# Fitting a minibinder to a fungal protein's strands

The surface this binder covers is a stretch of β-strands and bordering loops on a hypersensitive response-inducing protein from Pleosporales. Valines and a phenylalanine lie among small polar residues and scattered charges. The binder is a helical protein of 76 residues.

Target sequence: MFSKIASFALLAAAGASAAAVPSTAPWTWQVTDFSSVCTAAICRYSFNVSAPVGPSGQPAFDAEFCSGTSVQGGFKSCGVVGVDVPGDVQTQEFNQGRDIGAIISVKYSFKQGDVTYTYTGNNSVAHTGLGPAVDFTIIPTEVTAVA

Starting binder: QKIRLPSSQMEKILKELLPRFFEENREEIEEVKERLGGSSKTQFRNIVRGMFWDYLEEKGIEVNQEVRKEAAKLFA

The two are predicted to dock like this:
Amino acid sequence: MFSKIASFALLAAAGASAAAVPSTAPWTWQVTDFSSVCTAAICRYSFNVSAPVGPSGQPAFDAEFCSGTSVQGGFKSCGVVGVDVPGDVQTQEFNQGRDIGAIISVKYSFKQGDVTYTYTGNNSVAHTGLGPAVDFTIIPTEVTAVA
Amino acid sequence: QKIRLPSSQMEKILKELLPRFFEENREEIEEVKERLGGSSKTQFRNIVRGMFWDYLEEKGIEVNQEVRKEAAKLFA
Repeated sequence: MFSKIASFALLAAAGASAAAVPSTAPWTWQVTDFSSVCTAAICRYSFNVSAPVGPSGQPAFDAEFCSGTSVQGGFKSCGVVGVDVPGDVQTQEFNQGRDIGAIISVKYSFKQGDVTYTYTGNNSVAHTGLGPAVDFTIIPTEVTAVA
Repeated sequence: QKIRLPSSQMEKILKELLPRFFEENREEIEEVKERLGGSSKTQFRNIVRGMFWDYLEEKGIEVNQEVRKEAAKLFA
């Protein structure tokens, strides 16, 4: 279960999250075909990521050709994003070391009504190098809502 | 400011840039191939496709969803 927290300036006076207490199965994002390779200068990665409709009705998404580098300056959009509302899927990598792995972050933004929701989650994964592509999951741990 | 490629010329422009991308990035592409061990064409293609998108950004081209979709066809 992920927490849905609506934190924004309009709610700053309350000082509290309006999100429901997490209670049940989390919204789980499926990363497939993850590959990473580190050269002398840089690590590069690619993967796909998808999710079903979330437990609070968050729109499903299917993002293909997510890619980037260990030295990119921020989140980078995936190549092809399928979602039924205005939205995007972005990714970022933090390289923990050539012999260790990476932290892969995914940020899913979508608009429902006049509000843009952004969910962010991450997970650790070993660099695959010569090995086969791997699958893993991400459970989003942060949400923001902006009007 | 990034240049948005017109849809009518997008395929032509990308096809013209692809051989220059491979020539200008030959050393890094060969190192990627070495590090992957030559065993998976899919993994190599996926990594190099991301490198091509970075190359387009370096050339000042806006890499939006349409560009990524068209470029992916060149790596199919």

All structures here are predicted, and every verdict on binding is computed from them rather than measured. Each mutant is built from, and compared with, the best design so far.

## 1. Leu36→Phe

Problem: What does Leu36→Phe do in the binder's first helix?

Solution: It is predicted to be very harmful. Leucine rests against target Val37, whereas the mutant cannot be placed reliably on the target. The ring may be a poor fit for this space.

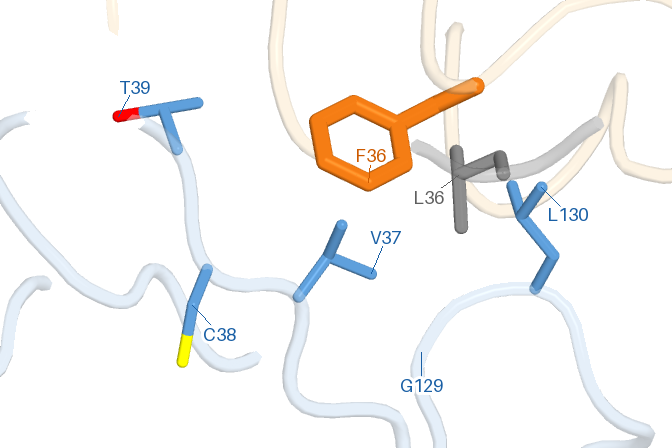
Leu36→Phe, with the old side chain gray, the new one orange, and target residues including Val37 and Leu130 blue. Each close-up shows one of several predicted models, with close polar atoms joined by dashes; the text follows the consensus of the predictions, so the two can differ.

## 2. Glu31→Asp

Problem: Does shortening a first-helix acid, Glu31→Asp, matter?

Solution: The replacement is predicted to be harmful. Glutamate lies against target Thr39 and hydrogen-bonds to the Ala40 backbone, while aspartate only grazes Thr39. The charge is unchanged, so reach probably matters.

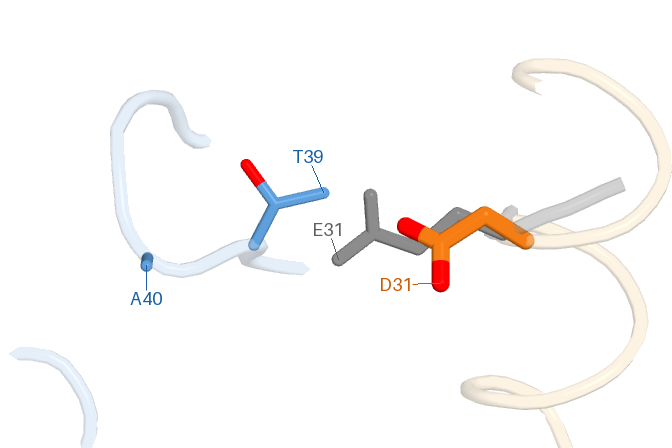
Glu31→Asp beside target Thr39 and Ala40.

## 3. Arg35→His

Problem: How does Arg35→His, one turn along, fare?

Solution: A harmful effect is predicted. Histidine keeps arginine's contact with target Val37, avoids its like-charge approach to Arg98, and adds Thr39 and a hydrogen bond to the Cys38 backbone. However, binder Glu31 and Gln43 lose their hydrogen bonds and binder Ile47 leaves Val37, which may outweigh those gains.

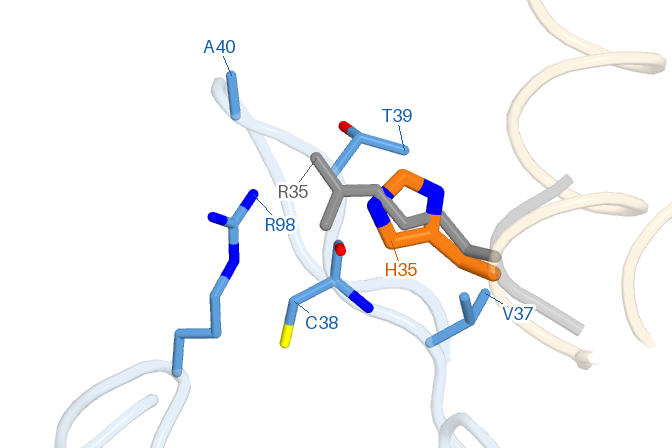
Arg35→His near target Val37, Cys38, Thr39 and Arg98.

## 4. Gln43→Tyr + Trp53→Leu

Problem: What follows from Gln43→Tyr + Trp53→Leu in the second helix?

Solution: The pair is predicted to be severely harmful. Glutamine touches target Ser35 and bonds to the Gly131 backbone, and tryptophan covers Phe65 and Gly79. The mutant yields no dependable arrangement, and neither replacement can be blamed alone.

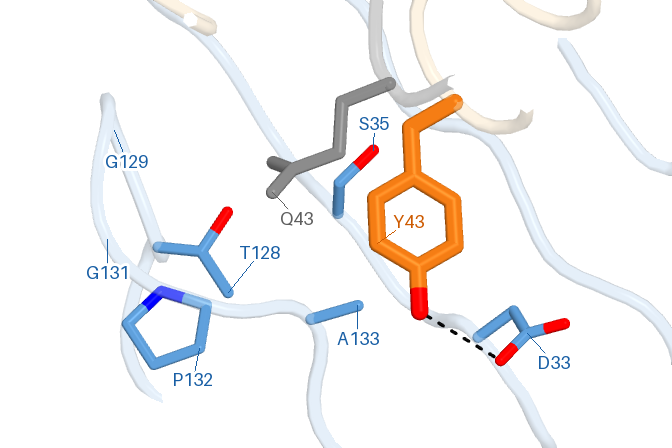
Gln43→Tyr with target Ser35, Gly131 and their neighbours.

## 5. Thr42→Lys + Val63→Met

Problem: What about Thr42→Lys + Val63→Met, in the second helix and a loop?

Solution: This mutant is predicted to be helpful and becomes the best design so far. Threonine has no steady partner, but the longer, positive lysine forms a salt bridge with target Asp33. Binder position 63 makes no lasting contact either way, so the bridge is a plausible cause, though untested alone.

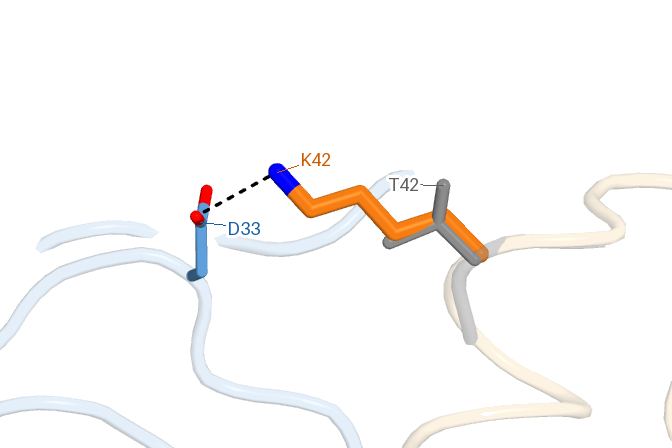
Thr42→Lys beside target Asp33.

## 6. Arg68→Leu + Lys69→Ile

Problem: How does the third helix take Arg68→Leu + Lys69→Ile?

Solution: The pair is predicted to be harmless but no better, and is not kept. Arginine's contact with target Gly79 fades to a light brush along Ser77–Gly79, while position 69 trades target Val80 for Phe65. Binder Gln65 gains a hydrogen bond to the target's Cys38 backbone, so gains and losses may cancel.

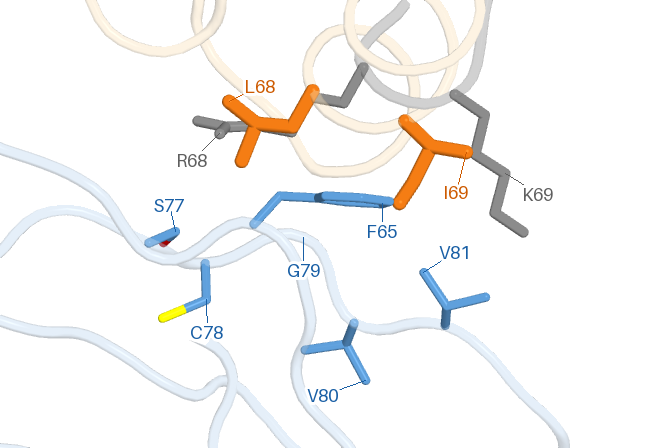
Arg68→Leu + Lys69→Ile near target Phe65, Gly79 and Val80.

## 7. Leu36→Val + Asn46→Arg

Problem: What does Leu36→Val + Asn46→Arg do across the first two helices?

Solution: It is predicted to be very harmful. Valine still meets target Val37, and position 46 swaps a faint touch on target Ser46 for a hydrogen bond to the Asp33 backbone. These contacts do not explain the drop.

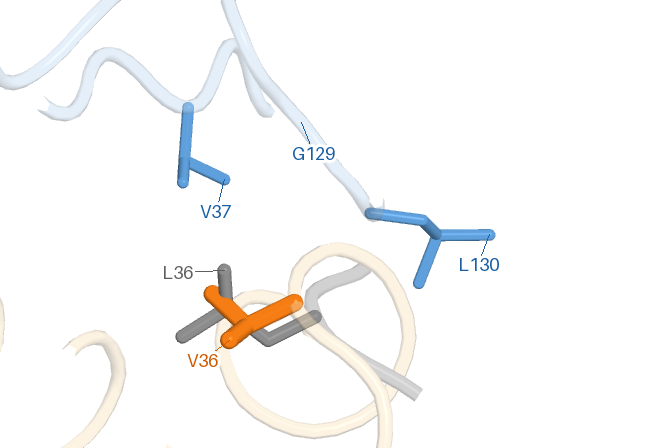
Leu36→Val with target Val37, Gly129 and Leu130.

## 8. Glu28→Leu + Leu36→Ile

Problem: How does the first helix respond to Glu28→Leu + Leu36→Ile?

Solution: A strongly harmful effect is predicted. Isoleucine preserves the contact with target Val37, but uncharged Leu28 cannot keep glutamate's salt bridge to target Arg44. Binder Asp54 loses its bridge there too. Leaving that arginine unpaired may be costly, though isoleucine could contribute.

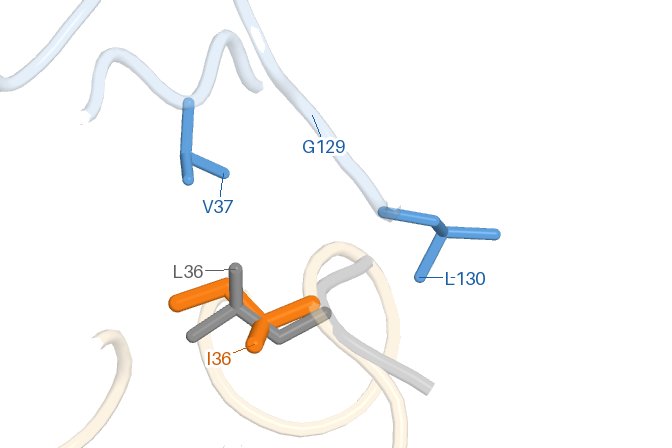
Leu36→Ile with target Val37, Gly129 and Leu130.

## 9. Ser39→Leu + Met51→Trp

Problem: What happens when Ser39→Leu + Met51→Trp enlarges a loop residue and a second-helix residue?

Solution: Together they are predicted to be very harmful. Serine skims target Leu130, whereas leucine settles on Val37; tryptophan, like methionine, lies against Arg44. Binder Arg35 leaves Val37, Gln43 leaves target Ser35, and Asp54 loses its Arg44 bridge, suggesting that the bulk displaces neighbours.

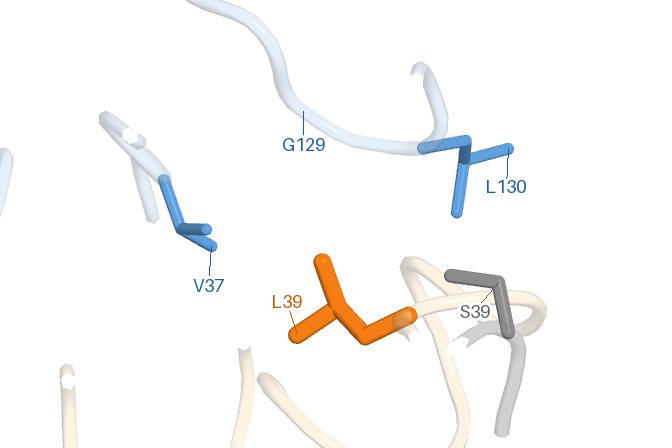
Ser39→Leu near target Val37 and Leu130.

## 10. Glu31→Trp + Arg35→Ile

Problem: What if Glu31→Trp + Arg35→Ile makes the first helix more hydrophobic?

Solution: The mutant is predicted to be harmful. Tryptophan touches target Cys38 and Thr39 but lacks glutamate's bond to the Ala40 backbone. Isoleucine holds on to target Val37, while binder Ile47 slips off it. The missing bond, also lost with Asp31, is a likely contributor.

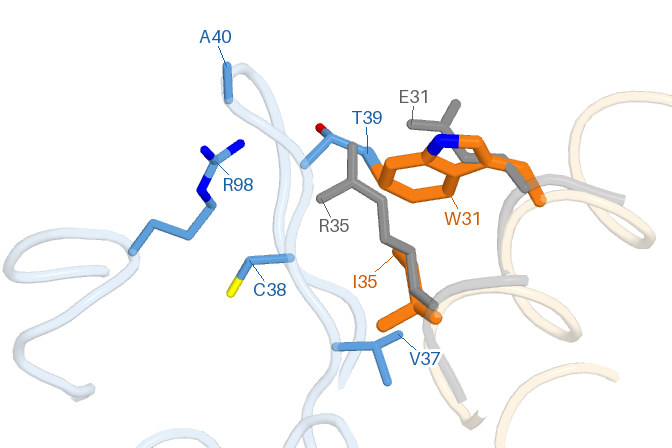
Glu31→Trp + Arg35→Ile along target Val37–Ala40, with Arg98.

## 11. Trp53→Phe

Problem: What does a smaller second-helix ring, Trp53→Phe, do?

Solution: It is predicted to be helpful and is carried forward. Phenylalanine keeps the aromatic contact with target Phe65 and gives up tryptophan's contact with Gly79. It may sit more comfortably, but the contacts alone do not explain the gain.

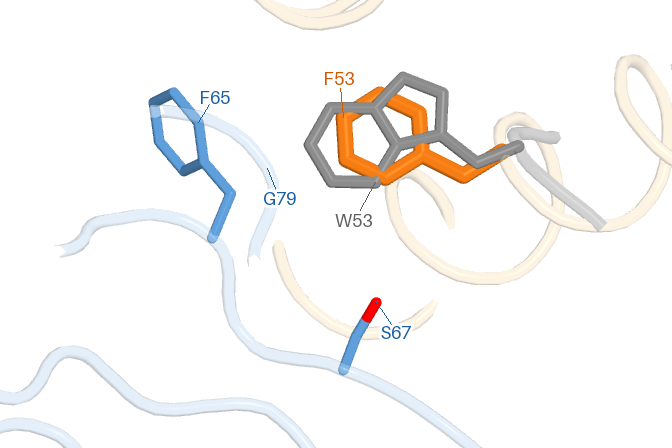
Trp53→Phe with target Phe65, Ser67 and Gly79.

## 12. Gln43→Arg + Lys59→Gln

Problem: How does Gln43→Arg + Lys59→Gln fare in the second helix?

Solution: This pair is predicted to be severely harmful. Arginine retains glutamine's contacts and adds hydrogen bonds to target Thr128 and the Gly129 backbone; position 59 has no steady partner either way. Yet binder Phe53 loses target Phe65, and Asp54 its bridge to target Arg44. Extra local bonds may come at the expense of the wider fit.

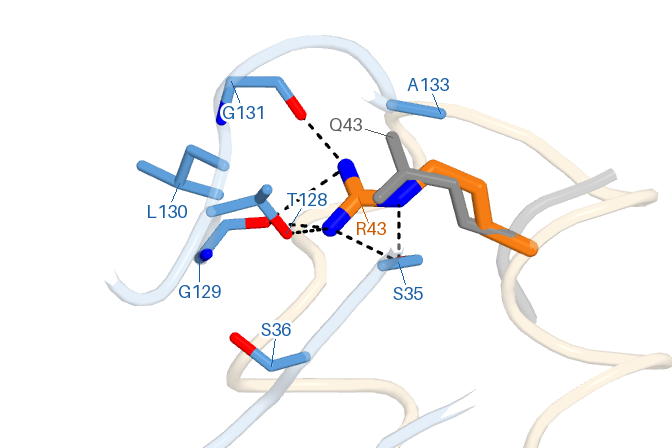
Gln43→Arg among target Ser35, Thr128, Gly129 and Gly131.

## 13. Arg35→Glu + Gln65→Arg

Problem: What comes of Arg35→Glu + Gln65→Arg, in the first and third helices?

Solution: A helpful effect is predicted, and both are kept. Glutamate still touches target Val37 and Thr39, and turns the like-charge approach to Arg98 into a salt bridge. At binder position 65, glutamine touches target Val80 and bonds to the Val81 backbone; arginine lies on Val81 and bonds to the Val85 and Gly87 backbones. Either replacement could be responsible.

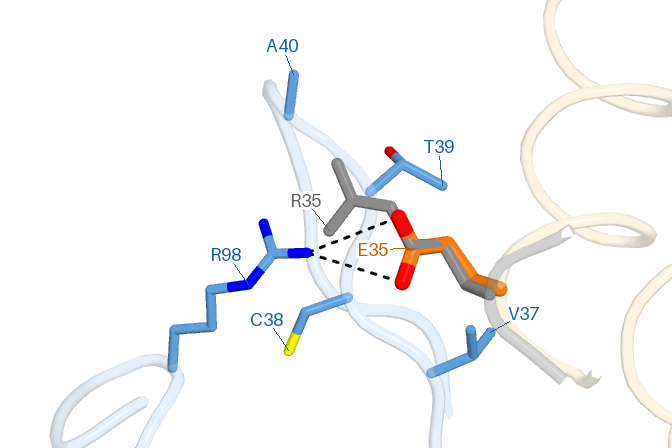
Arg35→Glu near target Val37, Thr39 and Arg98.

## 14. Arg49→Met

Problem: Does removing a second-helix charge with Arg49→Met matter?

Solution: It is predicted to be very harmful. Both side chains rest against target Phe65, so the contacts leave this unexplained. One possibility is that arginine's flat, positive tip suits the aromatic ring.

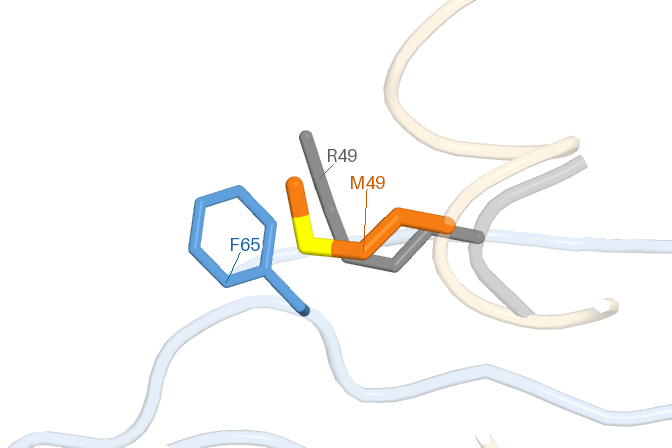
Arg49→Met beside target Phe65.

## 15. Glu35→Leu

Problem: What does Glu35→Leu do in the first helix?

Solution: It is predicted to be harmless, with no real gain, so glutamate stays. Leucine keeps target Val37 and Thr39 but drops the Arg98 bridge, and binder Glu28 loses some contact. Binder Val32 now meets Val37, and Glu57 bridges to target Lys76, perhaps compensating. The Arg98 bridge therefore seems dispensable.

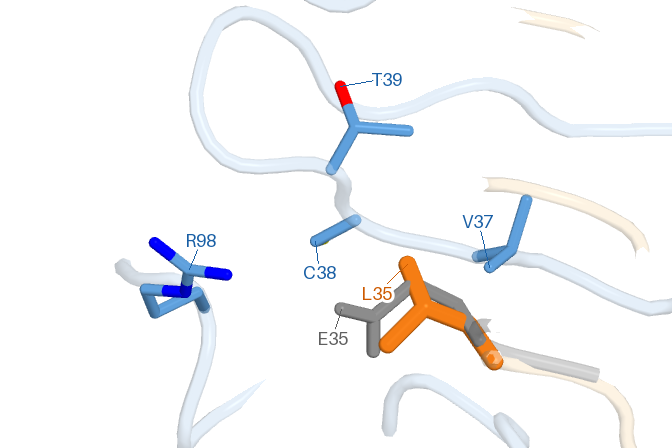
Glu35→Leu near target Val37, Thr39 and Arg98.

## 16. Asp54→Ala

Problem: How does the second helix take Asp54→Ala?

Solution: The replacement is predicted to be harmful. Aspartate forms a salt bridge with target Lys76, which alanine hardly reaches. Binder Glu28 and Glu31 also lose hydrogen bonds, although Gln43 gains one, so the bridge may help position the binder.

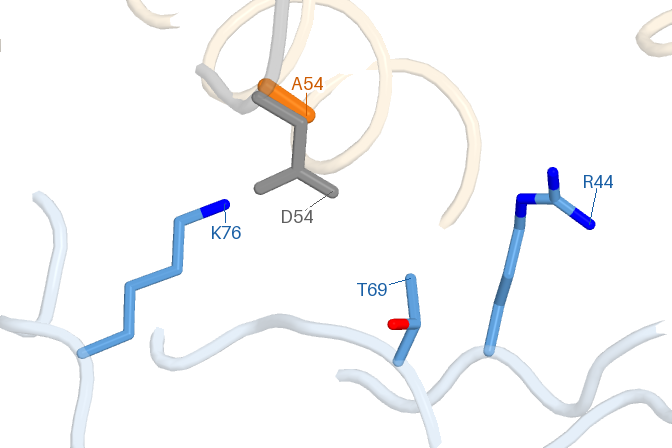
Asp54→Ala with target Arg44, Thr69 and Lys76.

## 17. Met51→Trp

Problem: What does Met51→Trp do on its own?

Solution: A harmful effect is predicted. Tryptophan keeps methionine's contact with target Arg44, but binder Glu28 stops lying against Arg44 and bonding to target Thr39, and binder Glu35 leaves Thr39. The large ring probably crowds this area.

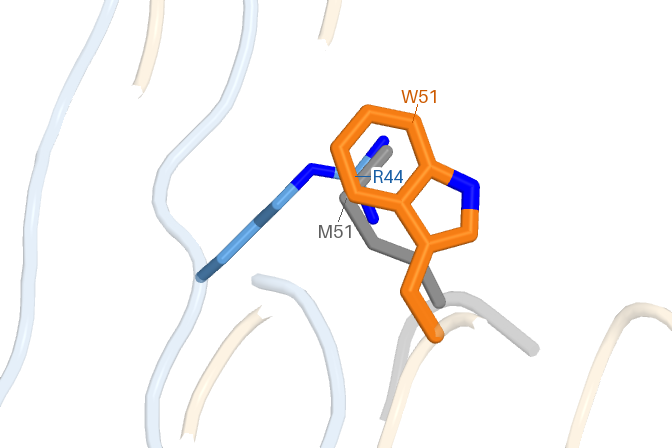
Met51→Trp beside target Arg44.

## What this target wants

The overall best is mutant 13, carrying Arg35→Glu + Thr42→Lys + Trp53→Phe + Val63→Met + Gln65→Arg. Its interface is confidently modelled, and its predicted binding is far better than the starting design's.

Final binder: QKIRLPSSQMEKILKELLPRFFEENREEIEEVKEELGGSSKKQFRNIVRGMFFDYLEEKGIEMNREVRKEAAKLFA

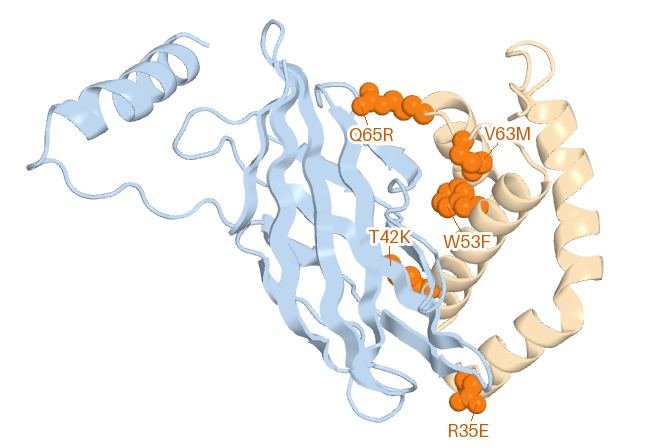
The final complex, with the target pale blue, the binder pale orange, and side chains that differ from the start as orange spheres.

The predictions favor charges that complement the target's: binder Glu28 opposite Arg44, Asp54 opposite Lys76, and probably Lys42 opposite Asp33. They also favor polar side chains that reach the target's backbone, as binder Glu31, Gln43 and Arg65 do.

For close packing, they favor binder Leu36 and Ile47 on target Val37, flexible Met51 on target Arg44, and Arg49 and Phe53 on target Phe65. Binder position 35 accepts glutamate or leucine, and positions 68 and 69 tolerate a hydrophobic pair.

They argue against shortening Glu31, removing the charge at 49 or 54, and putting a large ring at 36 or 51. Be wary, too, of any replacement that gains contacts locally while loosening them elsewhere.